An aspartate on the Phage XkdN-like protein from Clostridium held a nanobody's CDR2 loop in a web of hydrogen bonds, while nearby hydrophobic side chains received CDR3. All structures and outcomes described here were computed, and none has been tested experimentally.

Target sequence: MQLTIENLLESKGIIEGETGVKTTNLGIKRLGGEITIQSLDPKKLEQILKEANSGKSTLELNKKIIYMSVIDPNLKDNELLKGYGCKNNPYEIVEKIFTITEIGIIADKIAKLNGLDDVKNLEDFVVEIKN

Starting nanobody: QLQLVESGGGLVQAGGSLRLSCTASGSLRAMGWFRQGPGKEREFVAYISAFGSNTYYADSVKGRFTISRDNAKNTLYLQMNSLKSEDTAVYYCAAITTSNYFQFDVWGKGTRVTVSS

Predicted structure:
């Protein structure tokens, strides 16, 4: 069946969900609550890939990724950053709040949310992605 | 030791095309292409997931370059079309062997691409 302009307009919500900003909640058992992460825009992801491969440590990279991706709670809140002494080095808030193990896991989930792994859920697909 | 060997570089006129290849000595997870132009920092070009379901491109090459892979041959490709002088660089094949999806830990020695105006 041929896709039409009208079908694409009627499917806008689904299409934007697949190609737009994605969000999900992650449970943090130690802290007894959830955080909300969002996908990084393509330009920010390009910059991260460049920086990741210019000699920065994995931990420093992951702190930056998490700081940019967590939208709730707001890690950019001035009272939060002041309370942990991070106003001049805001990426440090991530290591003040999360353990090294949690930082690794959260960064992995952010990568997956950005589609950096393969799509494997066969029940969700009709047409595979090209390019 | 895991090894990556690039080939296909050369001299090409602006507007022309080249196809780069990278042969791996074994099976790999995600792979990518990076490049380093004269006097510049190495920059990201393209990314492909382990089975090819997901690709990512730098804005400067999007629409002109296509990354692909043939896992039966352990080979990564970069099809470069509509080449510009600013695409002149040494191109590096890279692979991820760890669980970190952002950091490439195995690198080829590079193949030179020169785009003449």
């Amino acid at each position: 069946m041929q896709l039409t302009i009208e079908n694409l307009l009627e499917s806008k919500g689904i299409i934007e969900g697949e190609t737009g900003v994605k969000t999900t909640n992650l449970g943090i058992k130690r802290l007894g609550g959830e955080i909300t992460i969002q996908s990084l825009d393509p330009k920010k992801l390009e910059q991260i890939l460049k920086e990741a491969n210019s000699g920065k440590s994995t931990l420093e990279l992951n702190k930056k990724i998490i700081y940019m991706s967590v939208i709730d709670p707001n890690l950019k809140d001035n009272e939060l950053l002041k309370g942990y002494g991070c106003k001049n080095n805001p990426y440090e808030i991530v290591e003040k709040i999360f353990t090294i193990t949690e930082i690794g896991i959260i960064a992995d989930k952010i990568a997956k949310l950005n589609g950096l792994d393969d799509v494997k859920n066969l029940e969700d697909f009709v047409v595979e992605i090209k390019n | 030791q895991l090894q990556l060997v690039e080939s296909g570089g050369g001299l090409v006129q602006a507007g022309g095309s080249l196809r780069l290849s990278c042969t791996a000595s074994g099976s790999l997870r995600a792979m990518g292409w990076f490049r380093q132009g004269p006097g510049k920092e190495r920059e990201f070009v393209a990314y492909i997931s382990a089975f090819g379901s997901n690709t990512y491109y730098a804005d400067s090459v999007k629409g002109r370059f296509t990354i692909s892979r043939d896992n039966a041959k352990n080979t990564l490709y970069l099809q470069m079309n509509s080449l510009k002088s600013e695409d002149t660089a040494v191109y590096y094949c890279a692979a991820i062997t760890t669980s970190n999806y952002f950091q490439f830990d195995v690198w080829g020695k590079g193949t030179r691409v020169t785009v003449s105006s």

Numbering runs sequentially along each chain, without an antibody scheme, making that aspartate target D118. Every mutation was made in the binder, on the current lead, which was initially the starting design.

The first trial, S53I, replaced a serine that hydrogen-bonded to target D118 through both backbone and side chain. The result was a predicted loss, and the complex could not be modelled reliably. Isoleucine lacks the hydroxyl, and its branched side chain may have crowded the loop.

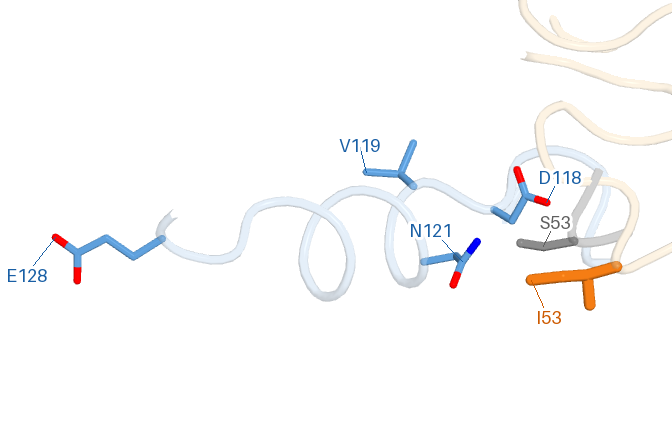
S53I is shown with the old side chain in gray, the new one in orange, and target D118, V119 and N121 in blue. The close-ups each come from a single predicted structure, whose polar contacts are dashed; the text goes by what most predictions agree on, which may be fewer bonds.

N100H changed a CDR3 asparagine that only grazed target T58. The variant was a far poorer predicted binder, with no dependable placement. So faint a contact does not explain this; the asparagine may have supported the loop's shape.

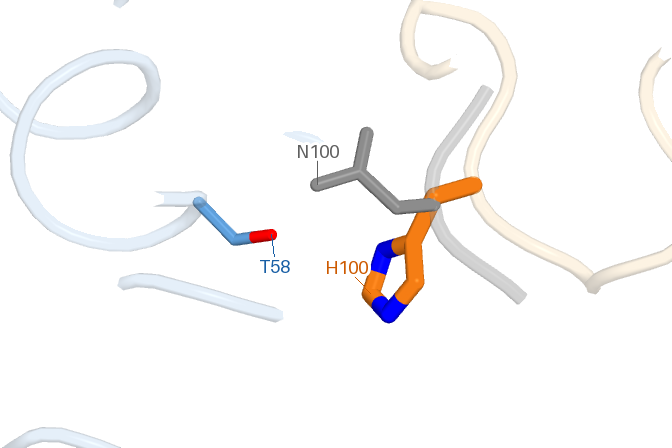
N100H is shown beside target T58.

S53V+Y101E+F102L altered the serine at target D118, a tyrosine lying against target A111, K112, L116 and D117, and a phenylalanine nestled among target L45, I48, I65, A111 and L116. The combination was computed to be strongly unfavorable, leaving the binding mode uncertain. Losing aromatic surface and putting a charge near nonpolar residues could both have contributed.

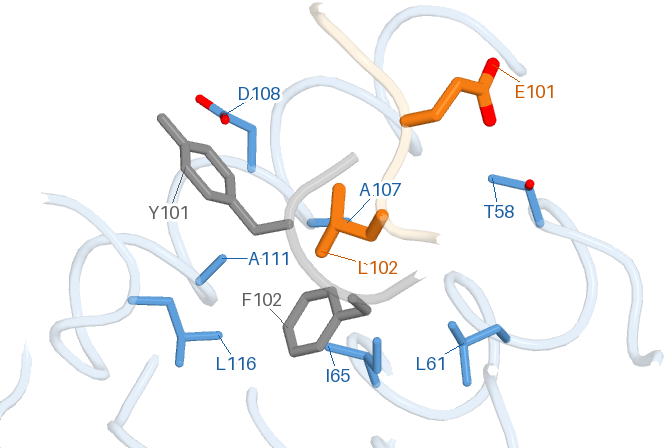
F102L and Y101E are overlaid on the earlier pose, near target L61, I65, A111 and L116.

F51S+S53G+N54S shortened CDR2 side chains, of which F51 and S53 touched target D118 and N54 bonded to the target backbone at G115 and D117. This brought a predicted gain and became the current lead. Binder S51 added a side-chain hydrogen bond to D118, G53 kept its backbone bond, and S54 still reached G115. A trimmer loop may have fitted around the aspartate more easily, though no single mutation can be credited.

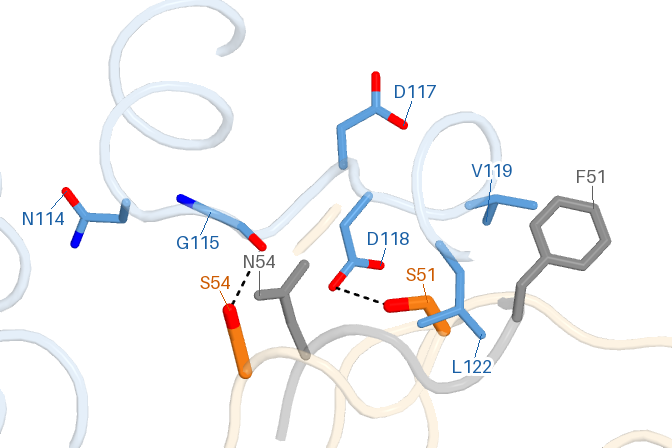
N54S and F51S are shown with target G115, D117 and D118.

S51A removed the hydroxyl that had just bonded to target D118. The alanine variant was a better predicted binder and was carried forward. It retained the backbone bond and close contact with D118, while binder Y101 lost its hold on target D108. The contacts offer no clear explanation, but the hydroxyl may not have repaid the cost of shedding water.

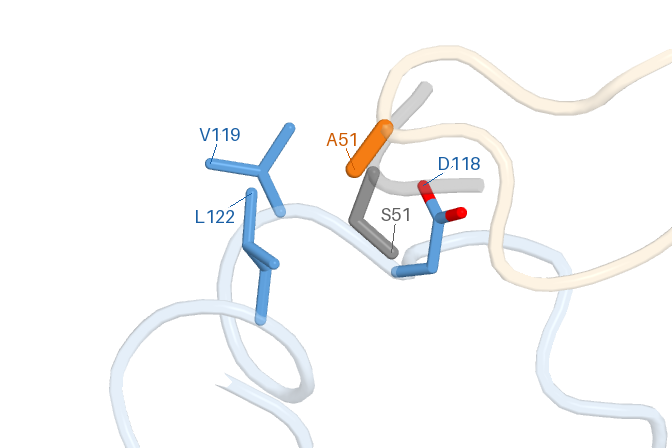
S51A is shown near target D118, V119 and L122.

S54N restored the original asparagine where serine bonded to the backbone of target G115. The reversal was computed to be unfavorable, so serine stayed. Asparagine made the same bond, and scattered changes elsewhere, including the separation of binder W107 from target N53, gave no obvious cause.

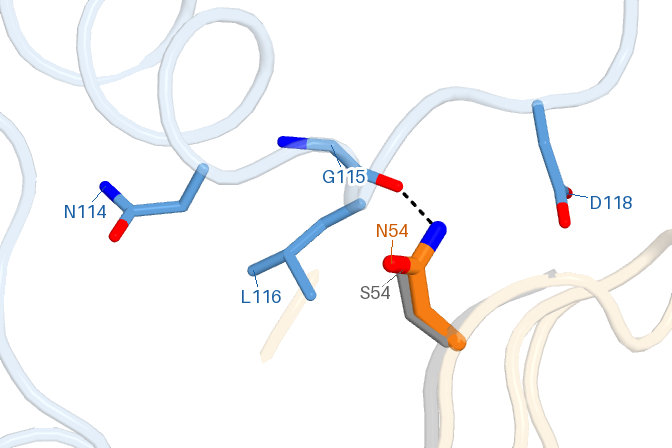
S54N is shown near target G115 and L116, with the old binder overlaid on the new pose.

A51S+N100T+Y101F changed the alanine at target D118, an asparagine without a lasting contact, and the tyrosine against target A111, L116 and D117. A large predicted loss followed, with no trustworthy model of the complex. Serine had already ranked below alanine at position 51, but the share of each mutation remained unknown.

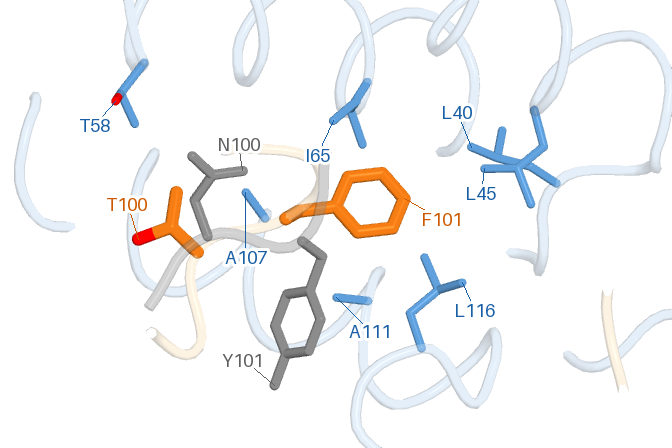
Y101F and N100T are shown with target T58, A111 and L116.

Y56R exchanged a ring resting on target L45 and L116 for a flexible, positively charged side chain. Predicted binding fell sharply, and the nanobody's position became uncertain. These leucines probably suit a flat aromatic face better than a charged group.

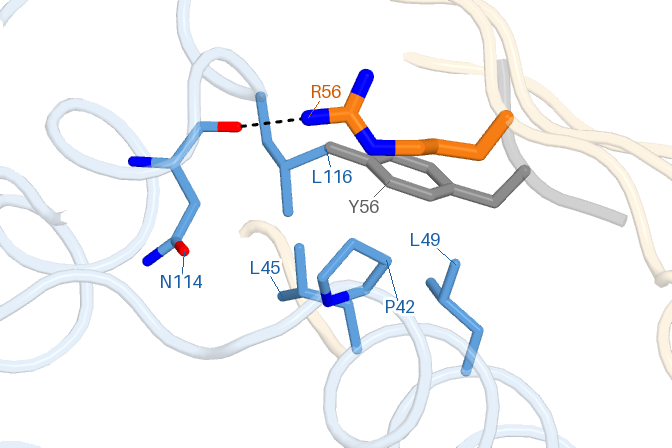
Y56R is shown near target P42, L45 and L116.

G53Y+Y101W+Q103S enlarged the glycine at target D118 and the tyrosine at target A111, L116 and D117. It also shortened a glutamine that touched target A52 and L61 and bonded to target T58 and the K56 backbone. The variant was a much poorer predicted binder. Both new rings gained contacts, but S103 kept only the T58 bond, and binder F102 and F104 lost their backbone bonds to target N53. Added surface apparently could not make up for disturbed CDR3 anchoring.

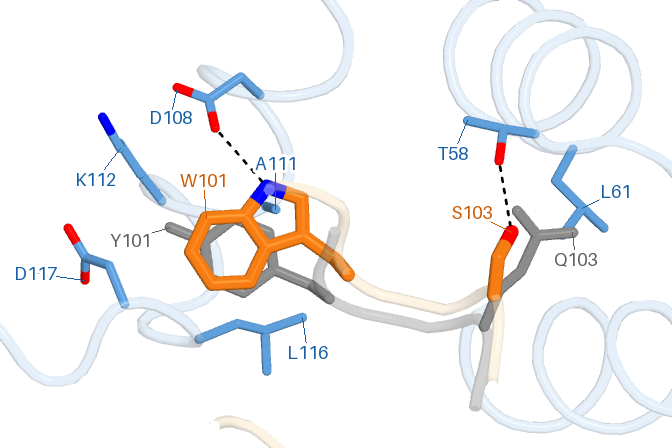
Y101W and Q103S are shown with target T58, L61, D108 and K112.

Y47T+G52K+Y101L replaced a framework tyrosine against target L49 and L116, a glycine at the edge of target D118, and the CDR3 tyrosine that also met L116. Together they were computed to be highly unfavorable, and no reliable pose emerged. Removing the rings around L116 or forcing lysine into a tight turn could each have been responsible.

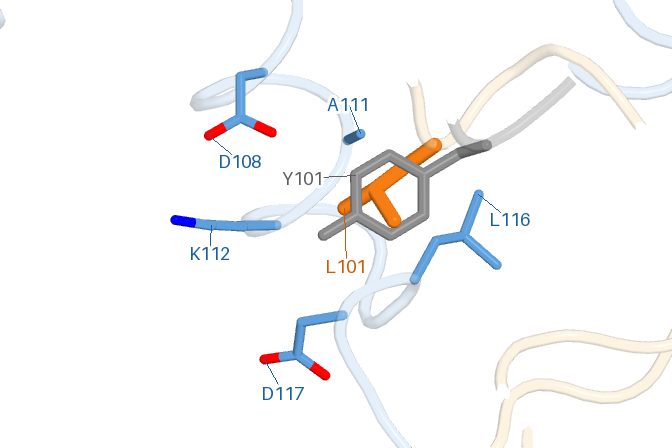
Y101L is shown with target A111, K112, L116 and D117.

Y56E+Y101R+Q103Y put charges in place of the tyrosines flanking target L116, and a ring in place of the glutamine bonded to target T58. The predicted loss was large, and the new contacts could not be established. Charged groups probably suited this nonpolar patch poorly, although the glutamine's loss may also have mattered.

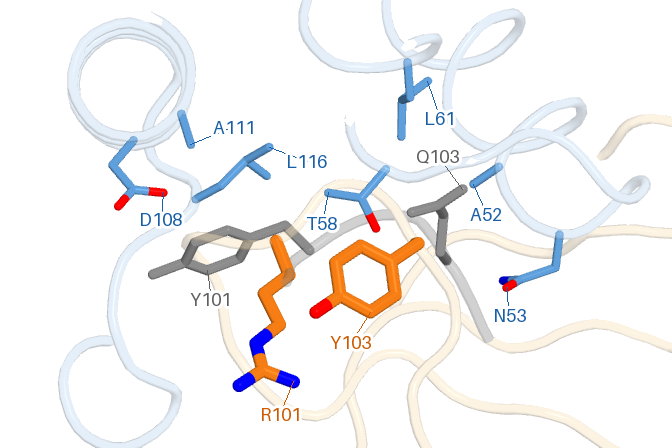
Q103Y and Y101R are shown near target A52, T58, D108 and L116.

G53H+F102M changed the glycine bonded to target D118 and the phenylalanine surrounded by target L45, I48, L49, I65, A111 and L116. This pair made a far poorer predicted binder. Histidine added contacts with target D118 and K120, and methionine kept most of the hydrophobic neighbors, yet binder positions 102 and 104 again lost their backbone bonds to target N53. A flexible chain may have braced CDR3 less well than a ring, or histidine may have shifted the binder.

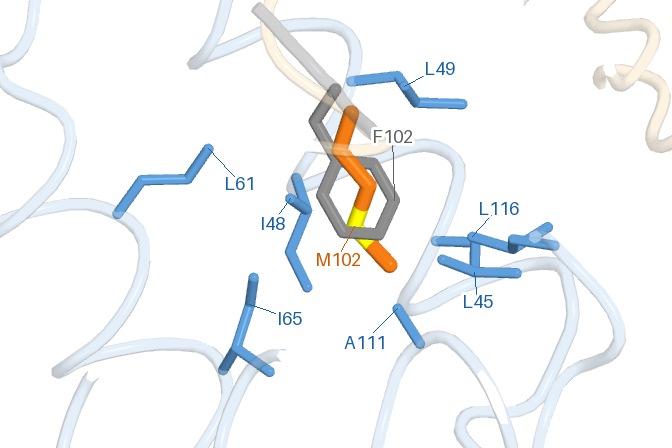
F102M is shown among target L45, I48, L49, I65 and L116.

F102S changed that same enclosed phenylalanine alone. The mutation was computed to be very unfavorable and left no convincing complex. A small, polar serine probably could not fill the hydrophobic pocket.

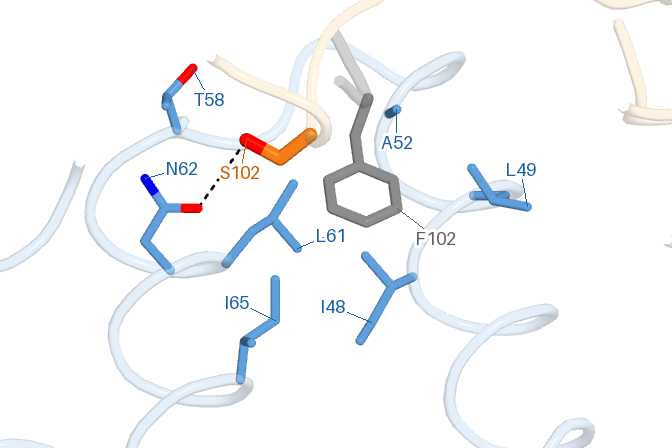
F102S is shown near target I48, L49, L61 and I65.

G52N+Y101H replaced the glycine skimming target D118 and the tyrosine over target A111, L116 and D117. A steep predicted loss resulted, with the pose unresolved. The turn may need glycine's flexibility, or the smaller, more polar histidine may have covered the patch poorly.

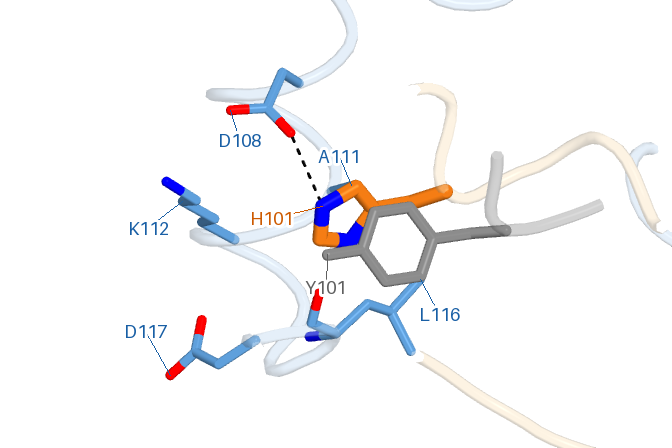
Y101H is shown with target D108, A111, L116 and D117.

F104L altered a residue that leaned on target N53 and bonded to it through the backbone. The leucine variant was a much poorer predicted binder and could not be placed with confidence. Since leucine offers the same backbone groups, the ring likely helped to position them.

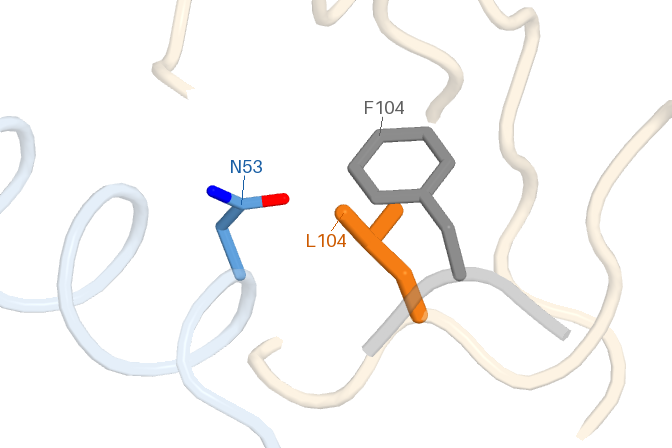
F104L is shown beside target N53.

S49T+G53S modified residues that hydrogen-bonded to target D118, the serine through its side chain and the glycine through its backbone. The pair gave a predicted gain and became the current lead. Binder T49 kept its bond and also touched target L116, while S53 regained its side-chain bond to D118. These additions may have outweighed the contacts lost between binder S54 and target G115 and between binder Y56 and target L116, though neither mutation was tested alone.

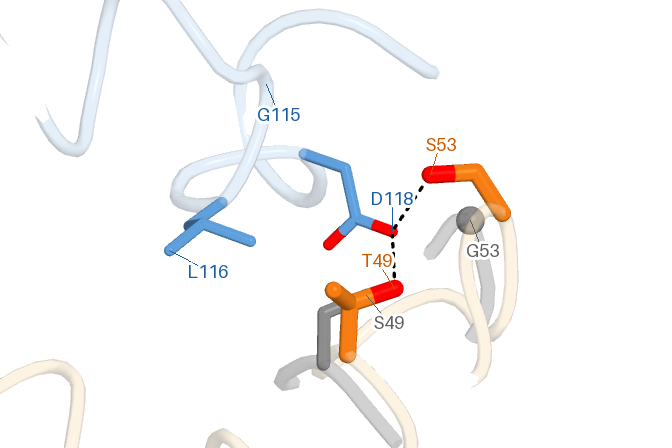
S49T and G53S are shown with target G115, L116 and D118.

That variant was the best overall and a far better predicted binder than the start. It differed by S49T+F51A+N54S, since position 53 had returned to serine.

Final nanobody: QLQLVESGGGLVQAGGSLRLSCTASGSLRAMGWFRQGPGKEREFVAYITAAGSSTYYADSVKGRFTISRDNAKNTLYLQMNSLKSEDTAVYYCAAITTSNYFQFDVWGKGTRVTVSS

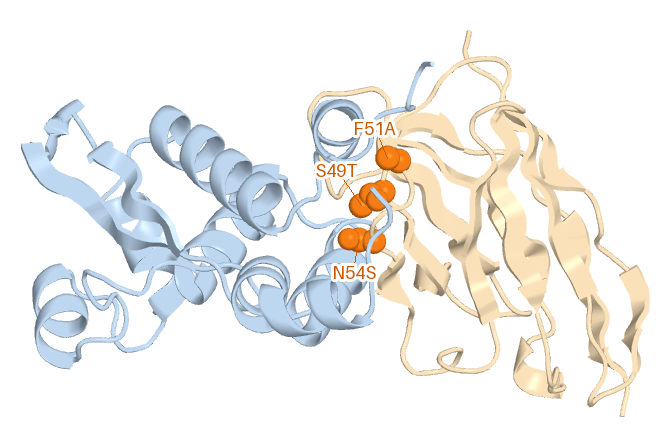
The final complex is shown with the target in pale blue, the binder in pale orange, and side chains that differ from the start as orange spheres.

Against this target, the predictions favored a compact CDR2 that presented its backbone to target D118, with small residues at binder positions 50 to 54 and hydroxyls at 49 and 53. They also favored aromatic side chains on the hydrophobic surface: binder F102 in the pocket lined by target L45, I48, L49, I65 and L116, with binder Y56 and Y101 alongside. The best designs kept binder Q103 bonded to target T58, the F102 and F104 backbones bonded to target N53, and binder N100 despite its minimal contact.

The changes to avoid, by these predictions, were bulk at binder position 53, charge at 56 and loss of the ring at 102 or 104. Replacing binder G52, Y101 or Q103 also accompanied large predicted losses, though only in combinations. Extra contacts brought no predicted benefit when CDR3 lost its backbone bonds to target N53.